Scientist: A methionine at the very start of the target chain sits beside a run of largely hydrophobic strands. The target is nitrogen regulatory protein P-II from Chloroflexota, and the binder is a three-helix minibinder of 75 residues.

Target: MKLLIFVTDDVHADATVNALVEQGLRVTQLATTGGFLRRGNTTLLVGLEDSQVERTVGIVRQAAPGALALTMDLERYERL

Starting binder: SEEERFEKLLNFLKAVRSRARKLYKETGDEDLADIVDALSNQIKLVEEALKTGDYSGNQSVADELGPLVEYYANQ

Predicted complex (target, then binder):
């Protein structure tokens, strides 16, 4: 399982979320700092299986051109 | 319990922020700083919930990330 993090501008965020949800993906939108009434960036978290990554990136590239995509492998963490 | 659920959520968010912060240091990409800032804000909200015992304001994030948080916690 992987975590994809996308940074999109706010203009494209709703369309991007809708496109991802239509494909059955669970999308989490984080609140940004710096005031909610001004134009800024939106951070989206998507949990994926490895087989879903390329299609998901393609959806976001089309819906939010210029978005940052960060792919992270989720690894087990340990507590002492 | 809600406390356990939110503790797992907090640990998950901190782990993701730690990775994003490391990448920011390595690349200087300001969009990664935006990711770190967004995670820091959410972490603060979850920390306040754990401190006060009032989980009402974070239910949507906890529900939405729940499966991913549980996967991460069980690895």
């Amino acid at each position: 399982m992987k975590l994809l993090i996308f940074v999109t501008d706010d203009v494209h965020a709703d369309a991007t979320v809708n496109a991802l949800v239509e494909q059955g993906l669970r999308v989490t939108q984080l609140a940004t700092t710096g005031g909610f009434l001004r134009r800024g960036n939106t951070t989206l978290l998507v949990g994926l299986e490895d087989s879903q990554v390329e299609r998901t990136v393609g959806i976001v590239r089309q819906a939010a051109p210029g978005a940052l995509a960060l792919t992270m492998d989720l690894e087990r963490y340990e507590r002492l | 319990s809600e406390e356990e659920r939110f503790e797992k959520l907090l640990n998950f968010l901190k782990a993701v922020r730690s990775r994003a912060r490391k990448l920011y240091k390595e690349t200087g990409d300001e969009d990664l700083a935006d990711i770190v800032d967004a995670l820091s804000n959410q972490i603060k909200l979850v920390e306040e919930a754990l401190k006060t015992g009032d989980y009402s304001g974070n239910q949507s994030v906890a529900d939405e990330l729940g499966p991913l948080v549980e996967y991460y916690a069980n690895q």

Colleague: Every structure and outcome here is predicted, with no binding measurements behind it. Each step makes substitutions in the template, the best binder so far.

Scientist: Binder L68, in helix 3, rests against target M1 and G47. True or false: L68A is predicted to favor binding.

Colleague: False; binding looks unaffected, so the template stays. Alanine only grazes target M1, which suggests the leucine's packing is dispensable.

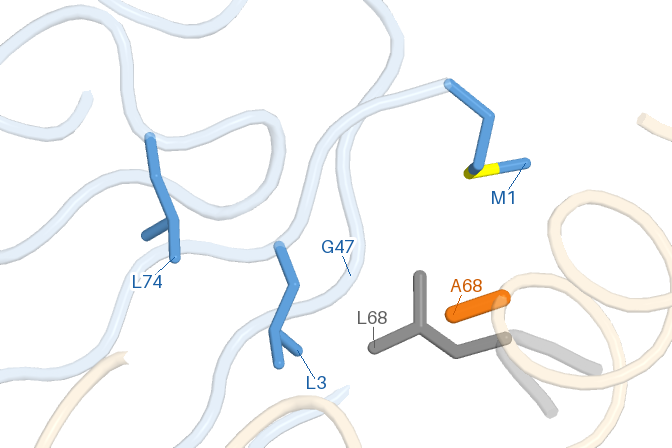
Binder L68A, old side chain gray and new orange, with target M1, L3, G47 and L74 in blue. Each close-up shows one of several predicted models, with close polar atoms joined by dashes; the text follows the consensus of the predictions, so the two can differ.

Scientist: Binder loop residue D29 brushes target L68, and Y71 in helix 3 meets target M1. Does the modelled D29M+Y71F variant hold on as well?

Colleague: Yes, even better, and it becomes the template. Methionine still only brushes target L68, while phenylalanine reaches target L74 as well as M1. The added hydrophobic contact may help, but this step cannot separate the substitutions.

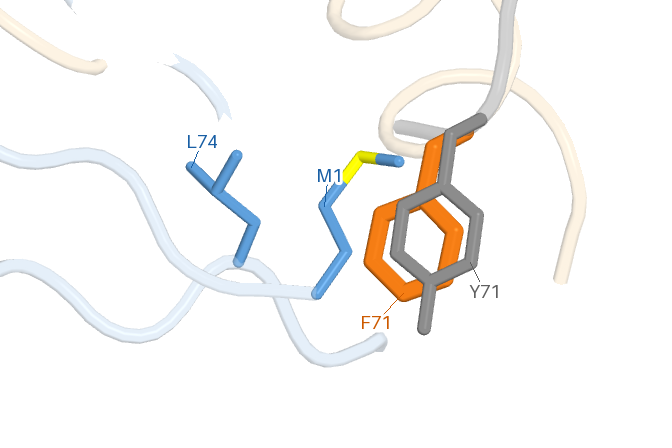
Binder Y71F with target M1 and L74.

Scientist: F71Y restores the hydroxyl to that ring against target M1 and L74. Is predicted binding worse?

Colleague: No, about the same, and F71 stays. Tyrosine keeps only target M1, so the L74 contact alone seems not to explain the previous gain.

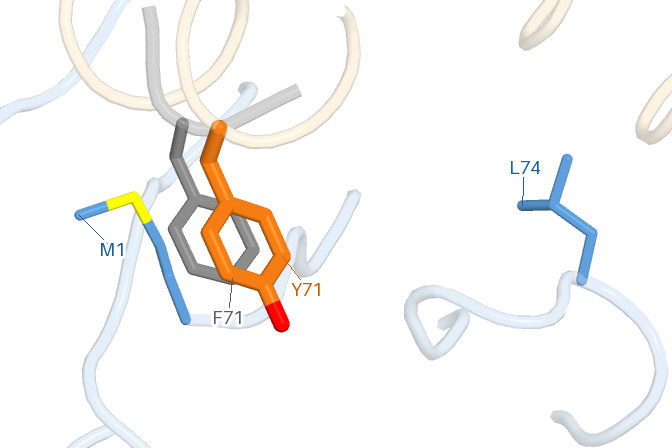
Binder F71Y with target M1 and L74.

Scientist: Binder E64, in helix 3, skims target R26, V27 and T28. Would E64Q make the binder better?

Colleague: Probably not; predicted binding is unchanged, and E64 stays. Glutamine settles on target T28, and binder N41 gains a hydrogen bond to target A31's backbone. The negative charge appears unnecessary.

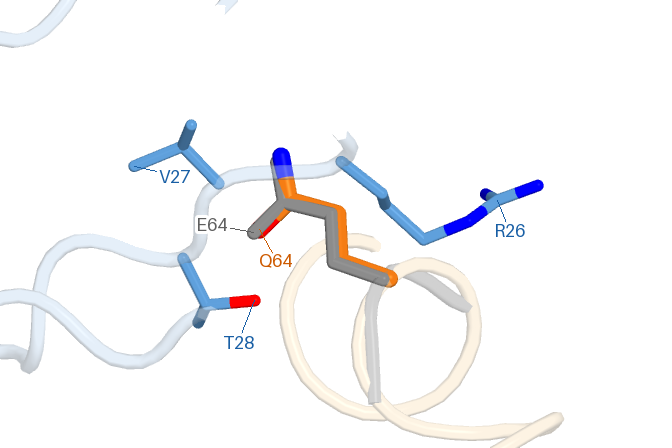
Binder E64Q with target R26, V27 and T28.

Scientist: Binder I35, in helix 2, sits against target I5 and V7. True or false: I35Y is expected to favor binding.

Colleague: False; predicted binding is far worse, so I35 stays. The variant cannot be placed reliably on the target, leaving its contacts unknown. A bulky ring with a polar tip probably fits poorly against these aliphatic strand residues.

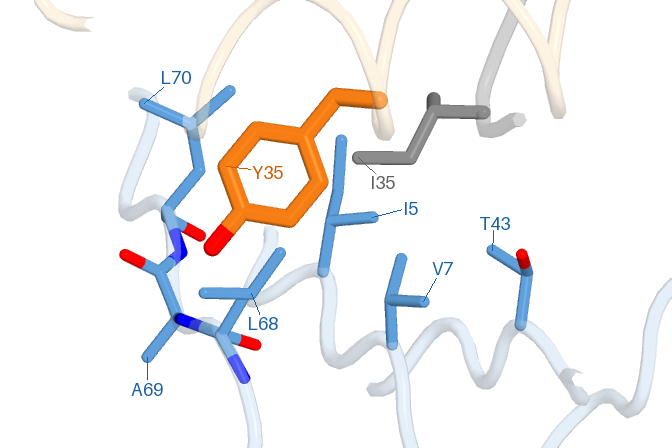
Binder I35Y with target I5, V7, T43 and L70.

Scientist: Binder R19, in helix 1, leans on target M72, V46 in helix 2 has no stable contact, and F71 meets target M1 and L74. Does modelled R19K+V46I+F71Y hold on as well?

Colleague: Yes, just as well, and the template stands. Lysine moves to target L74, and tyrosine keeps only M1. Binder F12 switches from target L74 to M72, and binder L23 leaves target L70. Binder M29 meets target Y77, and binder D31 forms a salt bridge with target R79. These gains and losses may cancel.

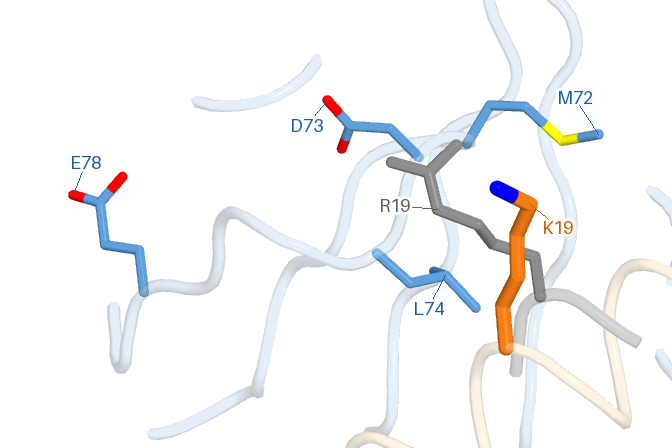
Binder R19K with target M72, D73, L74 and E78.

Scientist: Binder A73, in helix 3, has no lasting target contact. Is predicted binding worse after A73E?

Colleague: No, about the same, and A73 stays. Binder D34 picks up target R38, and binder Q75 meets target E75. The new glutamate finds no steady partner, probably explaining the indifference.

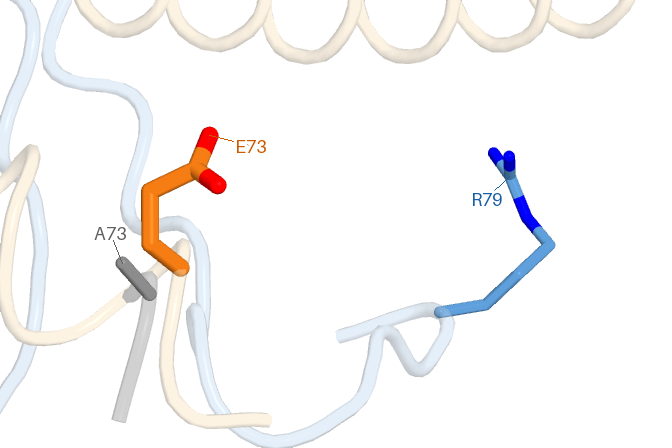
Binder A73E with target R79.

Scientist: Binder A20 in helix 1 grazes target M72, D37 in helix 2 meets target T33, and terminal Q75 meets target R76. Would A20L+D37Y+Q75I improve the binder?

Colleague: Probably not; computed binding is unchanged, as is the template. Leucine packs against target L70 and M72, but tyrosine only skims T33, and isoleucine Y77 and E78. Binder D34 gains a salt bridge to target R39, while binder L23 and L32 lose target L70 and L68, respectively. Packing seems merely redistributed.

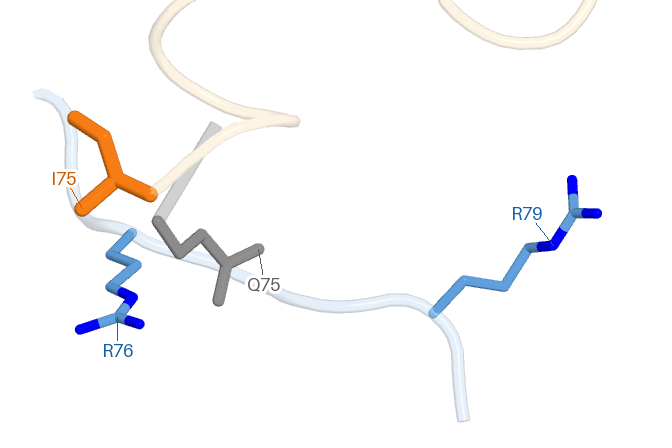
Binder Q75I with target R76 and R79.

Scientist: Binder D34, in helix 2, has a salt bridge to target R38 and a hydrogen bond to target N41. True or false: D34E is predicted to favor binding.

Colleague: False; binding looks unaffected, and D34 stays. The longer glutamate simply rests against target N41, so those polar bonds may contribute little.

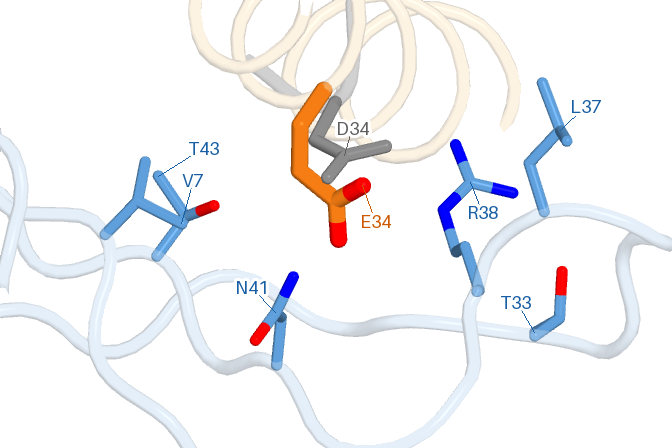
Binder D34E with target R38, N41 and T43.

Scientist: In binder helix 3, S60 has no steady contact, L68 meets target M1 and G47, and Y72 brushes target L74. Does modelled S60A+L68A+Y72S hold on as well?

Colleague: Yes, just as well, so nothing is carried forward. Binder A60 stays free, A68 grazes target M1 and L74, and S72 grazes target L74, E75 and Y77. Binder F12 gains target L3 and binder F71 gains target R76, while binder L32 loses target L68. Neither large side chain that was removed seems essential.

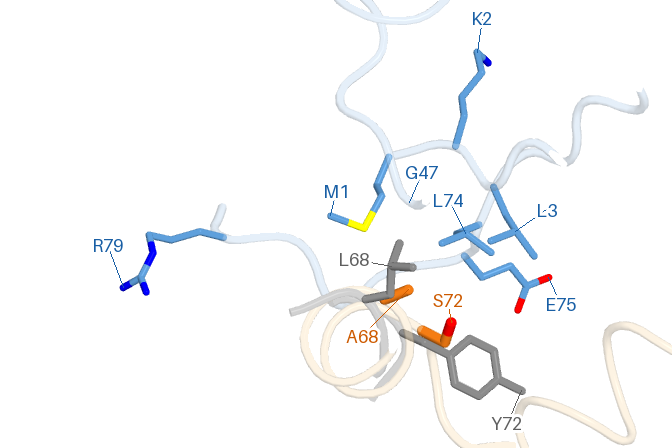
Binder L68A+Y72S with target M1, G47, L74 and E75.

Scientist: Binder D31, early in helix 2, lies against target V7 and L68. Is predicted binding worse after D31W?

Colleague: No, it is far better, and this becomes the template. Tryptophan covers target V7, L68, A69 and L70. Binder I35 also gains target L70, though binder L32 loses target L68. A broad aromatic face probably suits this hydrophobic patch much better than a carboxylate, which is costly to withdraw from water.

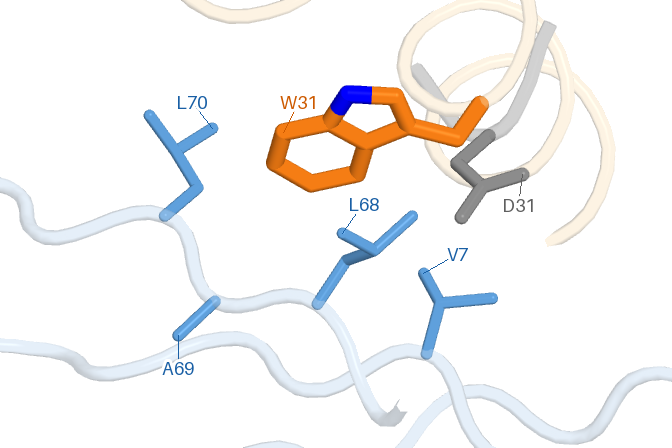
Binder D31W with target V7, L68, A69 and L70.

Scientist: In this template, binder F71 still meets target M1 and L74. Would F71Y make it better?

Colleague: Probably not; predicted binding is unchanged, and F71 stays. Tyrosine keeps both contacts and adds a hydrogen bond to target E75, which may only replace one with water.

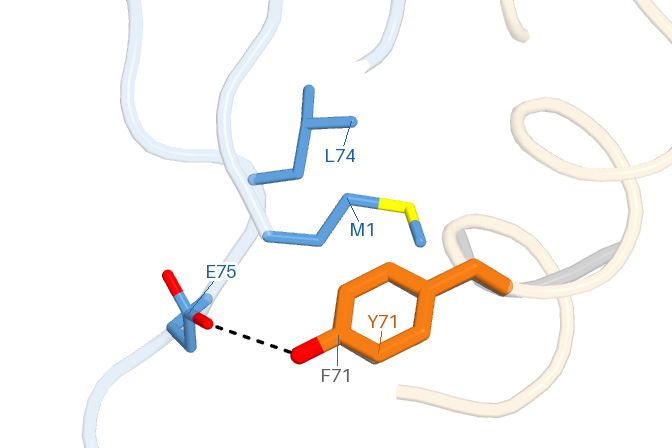
Binder F71Y with target M1, L74 and E75.

Scientist: Binder M29, in the loop, now has no stable target contact. True or false: M29E is expected to favor binding.

Colleague: False; binding looks unaffected, and the template stands. Glutamate finds no partner either, presumably why the charge is tolerated.

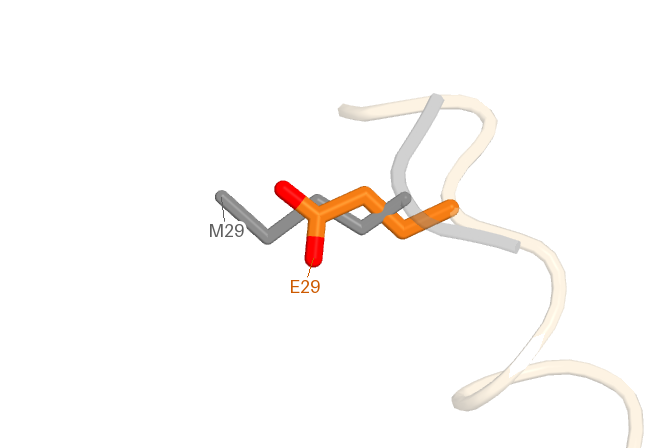
Binder M29E, with no target residue close enough to draw.

Scientist: Binder M29 and helix 2's A33 lack steady contacts, while binder L68 rests on target M1, G47 and L74. Does modelled M29E+A33G+L68A hold on as well?

Colleague: Yes, even better, and all three enter the template. Binder E29 and G33 stay free, and A68 only brushes the leucine's former partners. Binder F12 gains target L3, binder E64 gains target V27, and binder D63 makes a backbone hydrogen bond to target R26. The helices may seat better, but no single substitution earns the credit: M29E and L68A were each neutral alone earlier.

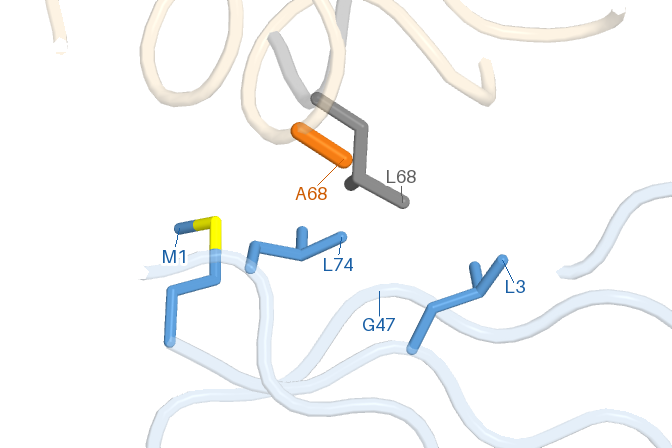
Binder L68A with target M1, L3, G47 and L74.

Scientist: Binder A38, in helix 2, sits against target L30 and T43, and binder A68 grazes target M1, G47 and L74. Is predicted binding worse after A38W+A68I?

Colleague: Yes, far worse, so neither is kept. Tryptophan meets target L30 and L45, and isoleucine meets target M1, L3 and G47, but the binder shifts. Its F12 loses target L3, its R19 loses a hydrogen bond to target D73's backbone, and its D34 loses one to target N41. Crowding by tryptophan is plausible, though isoleucine may contribute.

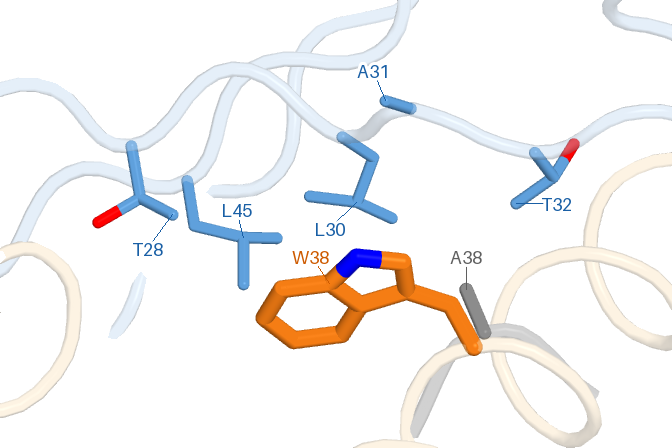
Binder A38W, the old binder laid onto the new pose, with target T28, L30, A31, T32 and L45.

Scientist: Binder D34 hydrogen bonds to target N41 in the template. Would D34N improve the binder?

Colleague: Probably not; computed binding is unchanged, and D34 stays. Asparagine only skims target N41 and T43, again suggesting that this bond matters little.

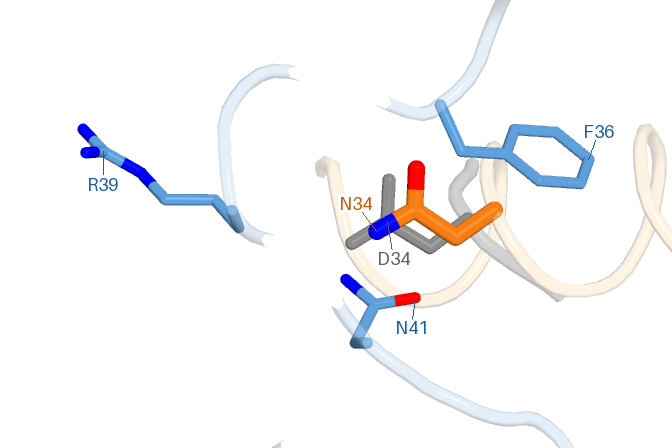
Binder D34N with target F36, R39 and N41.

Scientist: Binder W31 covers target V7, L68, A69 and L70; P67 in helix 3 meets target R26; and F71 meets target M1, L74 and E75. True or false: W31F+P67D+F71Y is predicted to favor binding.

Colleague: False; binding looks unaffected, and the template stands. Phenylalanine keeps target V7 and L68, while binder L32 takes up target L70. Aspartate grazes target M1, and tyrosine retains its position's contacts, adding a hydrogen bond to target E75. A smaller ring may suffice at binder position 31, though the other substitutions could mask a loss.

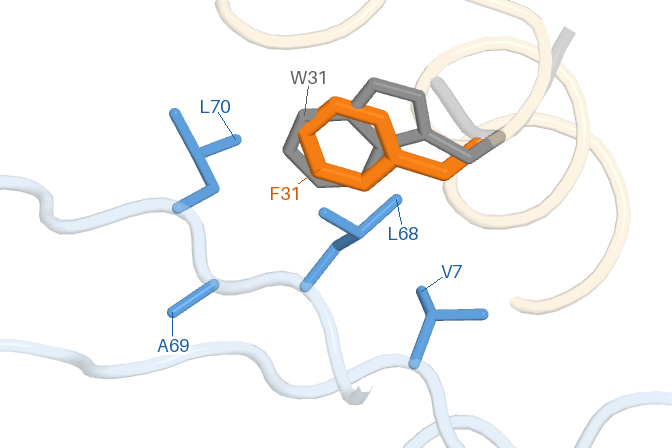
Binder W31F with target V7, L68, A69 and L70.

Scientist: Which design ranks best overall?

Colleague: The one carrying D29E+D31W+A33G+L68A+Y71F relative to the start. Its predicted binding is far better, and its interface is modelled with confidence.

Final binder: SEEERFEKLLNFLKAVRSRARKLYKETGEEWLGDIVDALSNQIKLVEEALKTGDYSGNQSVADELGPAVEFYANQ

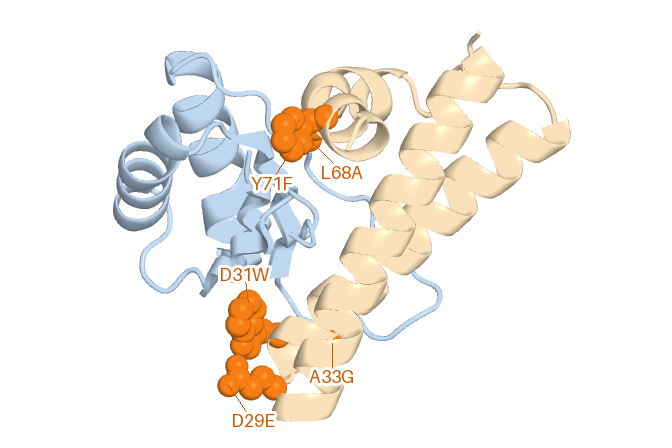
The whole final complex, target pale blue and binder pale orange, with side chains that differ from the start as orange spheres.

Scientist: What does this target want from a binder?

Colleague: The predictions favor hydrophobic cover for its strands. The clearest gain comes from tryptophan in place of aspartate at binder position 31, over target V7, L68, A69 and L70. Further along helix 2, they favor keeping aliphatic I35 against target I5 and V7, and probably a small residue at 38, facing target L30 and T43. Binder F12, V16, L23, L39 and L65 supply further nonpolar packing, though none is varied here.

At the edge near target M1, either phenylalanine or tyrosine serves at binder position 71, and alanine is enough at 68. Binder positions 34 and 64 accept an acid or an amide, and an extra hydrogen bond from 71 brings no predicted gain. What the predictions disfavor is added bulk in the middle of helix 2: tyrosine at 35, and tryptophan at 38, at least when paired with isoleucine at 68.